Q: The target is a DUF3658 domain-containing protein from an unclassified Methylobacterium, possibly just one domain of it.

Target sequence: MDQPVAMSIADVSVAAMIDDEIMRAAKERWQKVAMITAIIIHANLRRGINDTAIAERIKLLVSLGKLEVQGNLDRMRYSEVRLPPR

Starting minibinder, 94 residues: NIFFALVAYLKRQTPELRRRLLDRLAREDKSPERQRIIRLLRRLAERIEAGEEAEEELEEELEGMEGEEGQNIPADIFLQLLEISRELEAEAAA

This is the structural model for those sequences.
């Protein structure tokens, strides 16, 4: 393996895992971002996943239209997300 | 259960930081449910200081907090503790 992105591959793998966990926790009804974040941290305690890393992935998923947001994502404890309705 | 995440987080802290975190958390006056959880966290902190393992006993006391609504408050407290931790680090750096 000659990729200069060996660390980048690991970073991408962690990011993809966080995205997956967010999308699995999200529902069509509004959910507190704090709840989703805590779920992911709890499921990954040994990884030491940072709440700010999760918040960045949530912001990205919202920007891509994969999640809808209510409230202010810069204030995680005061925002909610949901899967887009069909 | 989100309370386990709180327990694991508190166990990683030094005794001094754990006390400061809980003292700052307690200054926020919220619903009775929040106050109940904060009191449980203080008892947990005492058991950690004594070298005891008490997560299972506390889990039983938290029975009835299961379900999405019952976990929202512990989740908010957990994130609040993470915010407080960053504030304390910033204060120490200043």
């Amino acid at each position: 393996m000659d990729q200069p992105v060996a660390m980048s591959i690991a970073d991408v793998s962690v990011a993809a895992m966080i995205d997956d966990e967010i999308m699995r926790a999200a529902k069509e009804r509004w959910q507190k971002v704090a709840m989703i974040t805590a779920i992911i941290i709890h499921a990954n305690l040994r990884r030491g996943i940072n709440d700010t890393a999760i918040a960045e992935r949530i912001k990205l998923l919202v920007s891509l239209g994969k999640l809808e947001v209510q409230g202010n994502l810069d204030r995680m404890r005061y925002s909610e997300v949901r899967l887009p309705p069909r | 259960n989100i309370f386990f995440a709180l327990v694991a987080y508190l166990k990683r802290q030094t005794p001094e930081l754990r006390r400061r975190l809980l003292d700052r958390l307690a200054r926020e006056d919220k619903s009775p449910e929040r106050q109940r959880i904060i009191r449980l966290l203080r008892r947990l902190a005492e058991r950690i200081e004594a070298g005891e393992e008490a997560e299972e006993e506390l889990e039983e006391e938290l029975e009835g907090m299961e379900g999405e609504e019952g976990q929202n408050i512990p989740a908010d407290i957990f994130l609040q503790l993470l915010e407080i931790s960053r504030e304390l680090e910033a204060e120490a750096a200043a």

Where is the site?

A: It spans helical target residues A34, M35, T37, A38, I39, I41, H42, L45, D51 and T52, and loop residues R29, I49, N50, M76, R77 and Y78. Every structure and outcome here is computed rather than measured. Each mutant is compared with the baseline, the best design so far.

Q: Would I regret ordering R34H with L82R?

A: Probably; predicted binding is far worse. Binder R34 sits near the like-charged target R77, and L82 rests against target D51. Both mutations look electrostatically sensible, yet no reliable pose emerges to explain the loss.

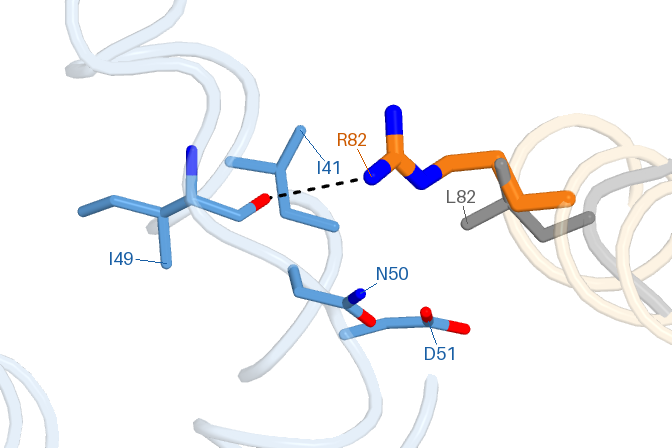
L82R near target I41, I49, N50 and D51, with the old side chain gray, the new one orange and target residues blue. Dashes in these pictures mark polar contacts in a single prediction; a bond that most other predictions lack is treated as absent in the text.

Q: Do A5V, E68T and L82V make a worse binder than the baseline?

A: Yes, it is predicted to bind worse, in a shifted pose. Binder position 5 keeps target H42, while 82 moves from target D51 to I41 and L45. E68T loses salt bridges to target K27 and R29, which may contribute.

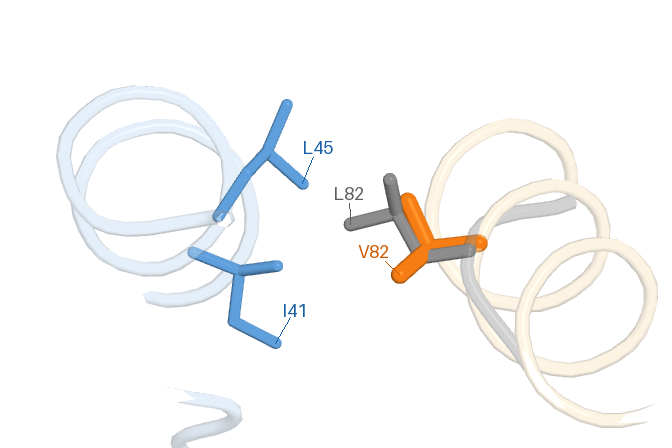
L82V near target I41 and L45, with the old binder laid onto the new pose.

Q: Are I2V, L79H and R86K harmful or helpful?

A: Very harmful in the prediction, leaving no dependable pose. In the baseline, I2 contacts target M35, A38 and I39, and R86 pairs with target D51. L79 nestles among target A34, T37, M76 and R77, where polar histidine may fit poorly.

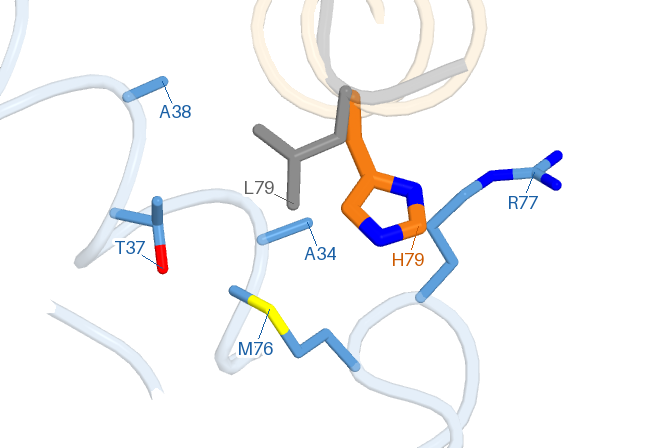
L79H overlaid on the earlier pose, near target A34, T37, M76 and R77.

Q: Would I regret N1T, I2L and D76W?

A: Probably; modelled binding drops sharply and placement is uncertain. The baseline's N1 makes a backbone hydrogen bond to target H42, beside the packing of I2. Tryptophan cannot keep D76's salt bridge to target R77, one possible cause.

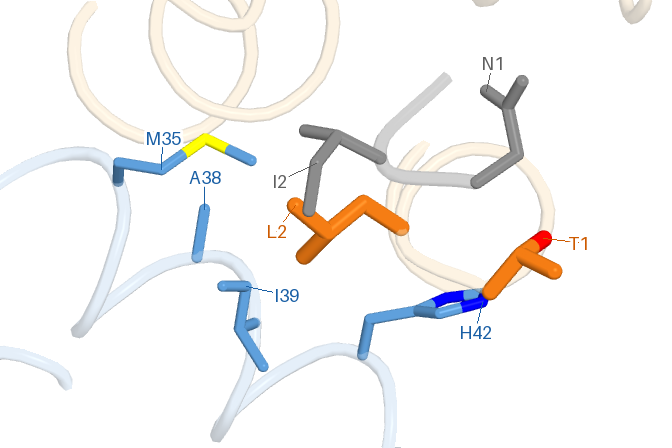
I2L and N1T overlaid on the earlier pose, near target M35, A38, I39 and H42.

Q: Is the binder worse with Q80W and L82R?

A: Yes, far worse by prediction, with no settled pose. Originally Q80 leans on target R77 and L82 on target D51. A second loss involving L82R casts suspicion on that arginine without isolating it.

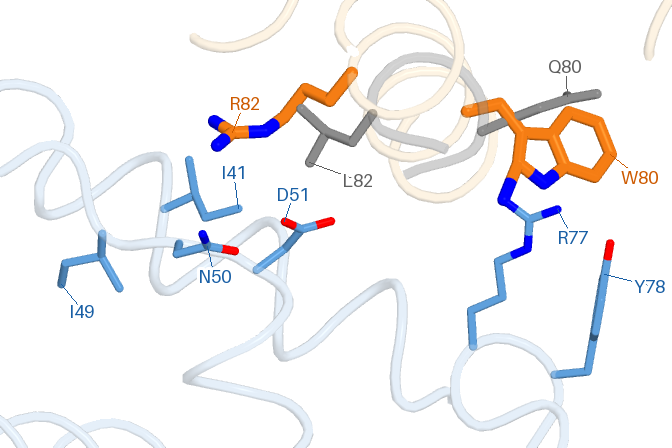
L82R and Q80W near target I41, D51, R77 and Y78.

Q: Do R12S, L82A and S85E harm or help?

A: They are predicted to do great harm, and no convincing complex forms. Of these binder residues, only L82 steadily touches the target, at D51, so alanine may remove useful packing.

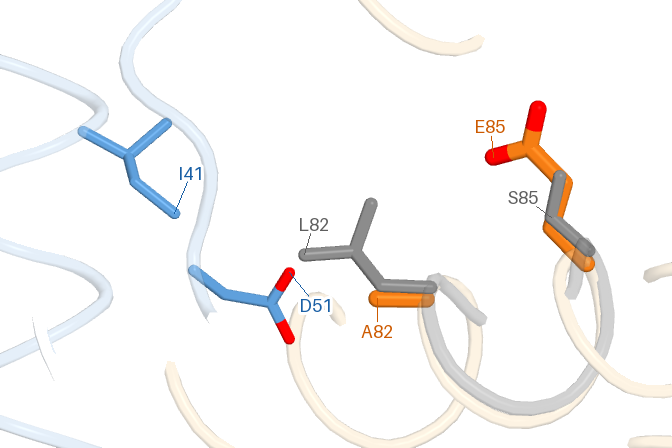
L82A and S85E overlaid on the earlier pose, near target I41 and D51.

Q: Would N1Q, Q71M and D76S be an order I'd regret?

A: Probably; expected binding is much weaker and the pose unresolved. Baseline N1 meets target H42, and Q71 lies against target M35. Losing D76's charge opposite target R77 is again a plausible cost.

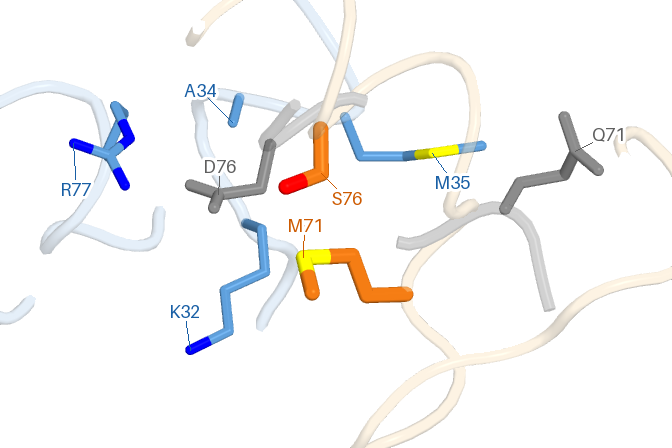
Q71M and D76S overlaid on the earlier pose, near target K32, M35 and R77.

Q: Is a mutant with F4H, N72W and Q80S worse than the baseline?

A: Yes, its computed binding is far worse. Beforehand, F4 contacts target H42, N72 grazes target K32 and M35, and Q80 meets target R77. Without a trustworthy new pose, the cause stays open.

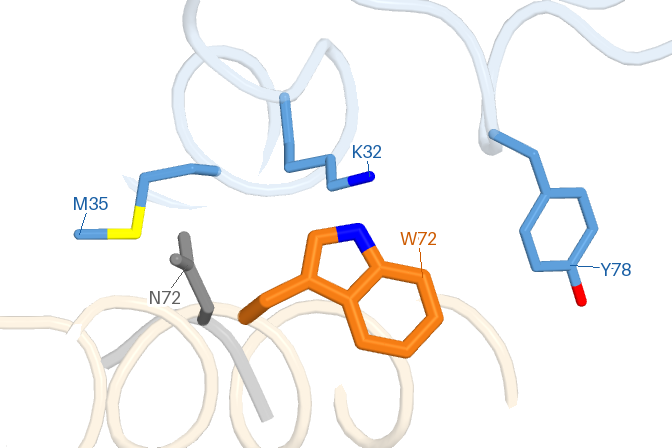
N72W near target K32, M35 and Y78.

Q: Are F78L and Q80H harmful or helpful?

A: Helpful, the prediction says, and both enter the baseline. L78 keeps phenylalanine's contacts with target A38 and I41. H80 still lies against target R77 and adds a hydrogen bond to it, which may help. Elsewhere, binder L79 reaches target D51, while N1 loses its hydrogen bond.

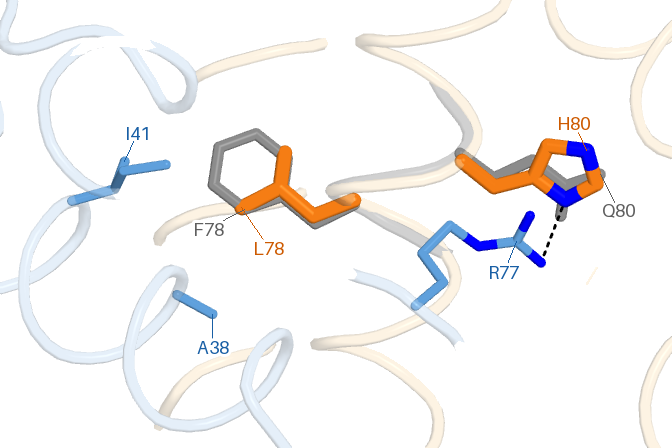
F78L and Q80H near target A38, I41 and R77.

Q: Would I regret adding I2V, L79Y and H80D?

A: Probably; predicted binding falls steeply, with no reliable pose. Valine shortens the side chain facing target M35, A38 and I39. Tyrosine may crowd leucine's niche by target A34 and M76, and aspartate replaces the ring against target R77.

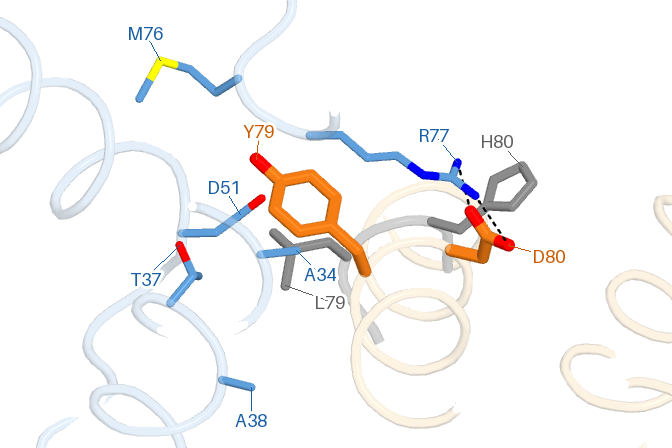
L79Y and H80D near target A34, T37, M76 and R77.

Q: Do E68Q and H80E leave a worse binder?

A: Yes, much worse as modelled, and its placement is unclear. Glutamine lacks the charge for E68's salt bridges to target K27 and R29. Glutamate might seem a better partner for target R77 than histidine, but it does not rescue this mutant.

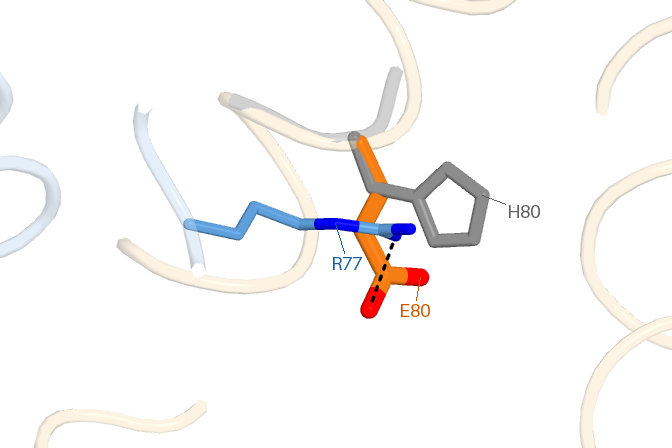
H80E near target R77.

Q: Do I2L, A5S and E68A harm or help the complex?

A: They harm it badly in the prediction, and no firm pose remains. The first two alter packing along the target helix from M35 to H42. The third removes binder E68's salt bridges again, a recurring suspect.

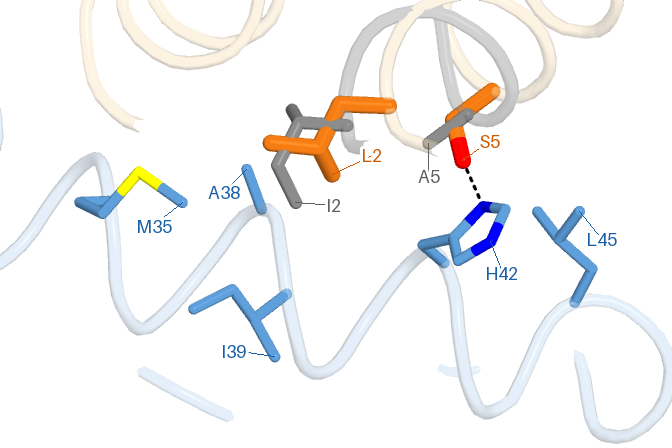
I2L and A5S near target M35, A38, I39, H42 and L45.

Q: Would I regret ordering A8M, Q71Y and D76W?

A: Probably; computed binding is far worse, without a credible pose. Baseline A8 touches target L45 and Q71 touches target M35, so larger residues may crowd them. D76's pairing with target R77 is also forfeited.

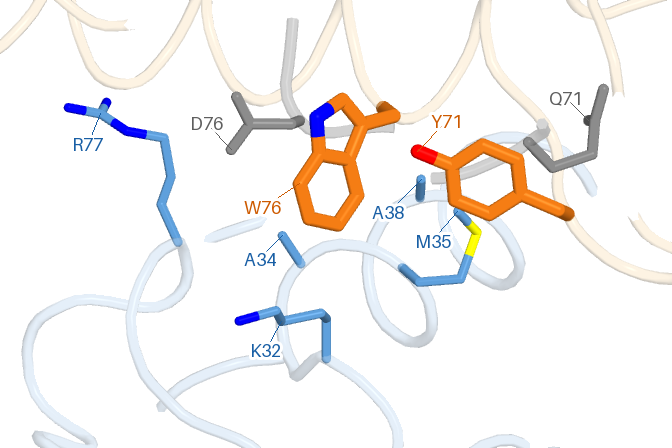
D76W and Q71Y near target K32, M35 and R77.

Q: Is the binder worse after F3L and L79V?

A: No, it is predicted to bind better, and becomes the baseline. Binder position 3 has no steady target contact either way. V79 keeps target A34, T37, M76 and R77 but releases D51, while binder R86 gains target T52. Compact valine may seat the helix better, though F3L could contribute indirectly.

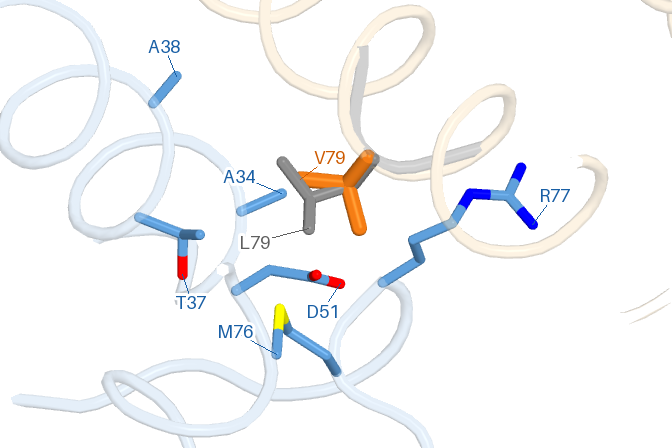
L79V near target A34, T37, D51, M76 and R77.

Q: Are N1S, Q71F and V79L harmful or helpful?

A: Very harmful, by prediction. S1 makes a backbone hydrogen bond to target H42, and L79 regains target D51. However, F71 loses target M35, which binder N72 picks up. E68 also loses its salt bridge to target R29, and L78 leaves target A38. These losses may outweigh the gains.

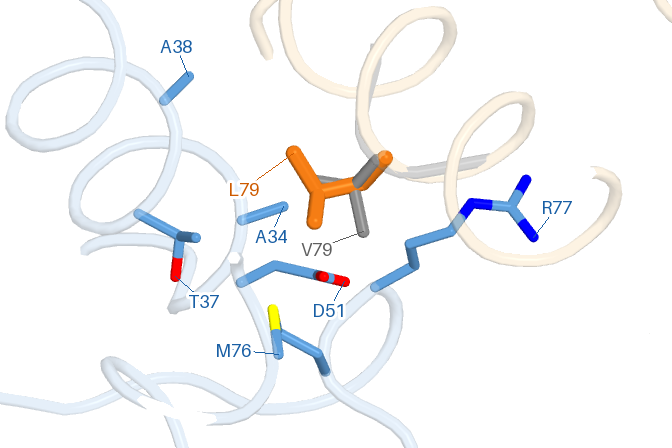
V79L near target A34, T37, D51, M76 and R77.

Q: Would I regret L62A, N72Q and L82Y?

A: No, predicted binding improves, and all three carry forward. Binder position 62 stays off the interface, and 72 still only brushes target K32 and M35. Y82 adds target I41 and N50 to leucine's contact with D51, so a ring with a polar tip plausibly suits this mixed patch. The gain comes despite I2 losing target I39 and H80 losing its hydrogen bond.

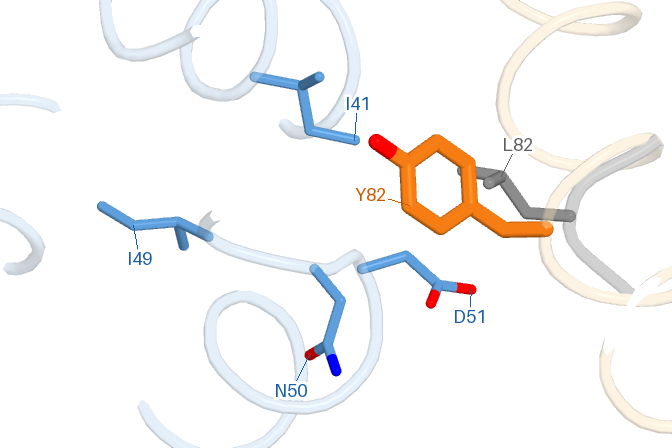
L82Y near target I41, I49, N50 and D51.

Q: Do I2F, E68Y and A75I make it worse than the baseline?

A: Yes, far worse in the model, with no dependable placement. I2 lies against target M35 and A38, and A75 against target M35, where extra bulk may clash. Tyrosine also cannot keep E68's salt bridge to target R29.

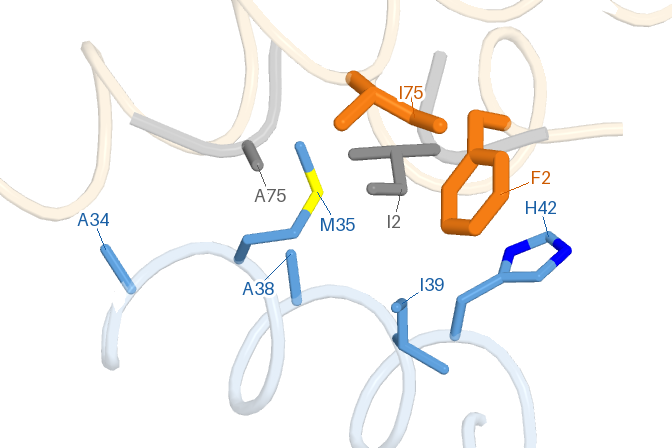
I2F and A75I near target M35, A38, I39 and H42.

Q: Are I2L, F4W and P74I harmful or helpful?

A: Helpful in the prediction, so they join the baseline. L2 keeps target M35 and A38 and adds I39 and H42. Binder position 4 still only skims target H42, and 74 has no steady target contact. N1's hydrogen bond, which has reappeared in the baseline, goes again, as does Q71's packing against target M35. Leucine's reach may help, and removing proline may steady the helix. I2L also appears in two losing mutants, so its context seems to matter.

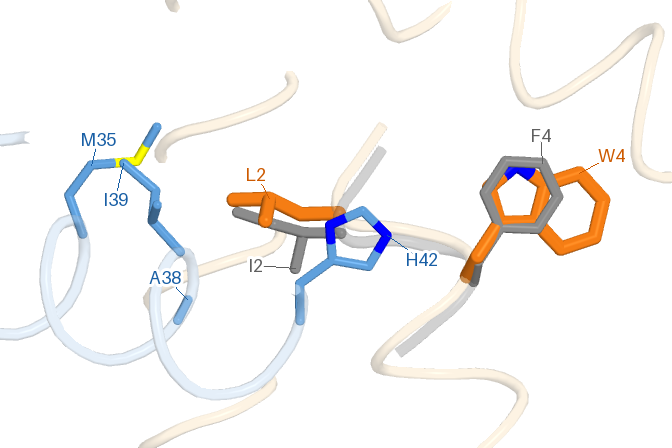
I2L and F4W near target M35, A38, I39 and H42.

Q: Which design is best overall?

A: That last mutant, predicted to bind far better than the start, with a confidently modelled interface. It carries I2L, F3L, F4W, L62A, N72Q, P74I, F78L, L79V, Q80H and L82Y.

Final sequence: NLLWALVAYLKRQTPELRRRLLDRLAREDKSPERQRIIRLLRRLAERIEAGEEAEEELEEEAEGMEGEEGQQIIADILVHLYEISRELEAEAAA

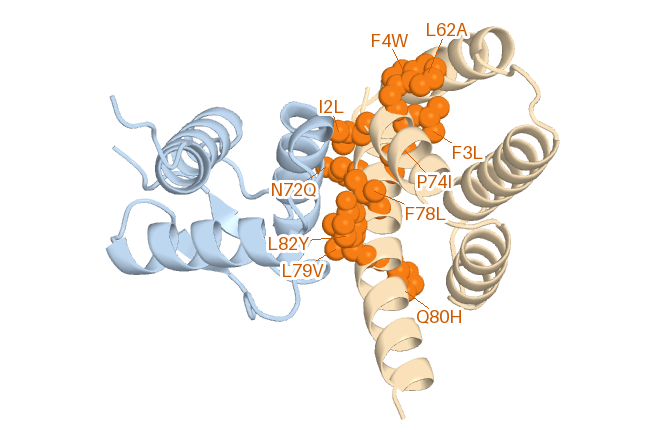
The final complex, target pale blue and binder pale orange, with side chains that differ from the start as orange spheres.

Q: What does this target want from a binder?

A: The predictions favor modest nonpolar side chains along the target helix from A34 to L45: leucine at binder positions 2 and 78, valine at 79, and alanine at 5, 8 and 75. They favor tyrosine at 82, spanning target I41, N50 and D51, and histidine at 80 against target R77. Complementary charges surround that packing: binder E68 pairs with target R29, binder E28, D76 and E83 with target R77, and binder R86 with target D51.

They disfavor mutants that remove the acid at binder position 68 or 76, put a ring at 79 or an acid at 80, or make 82 small or positively charged. Because every mutation arrives with others, these preferences remain inferences.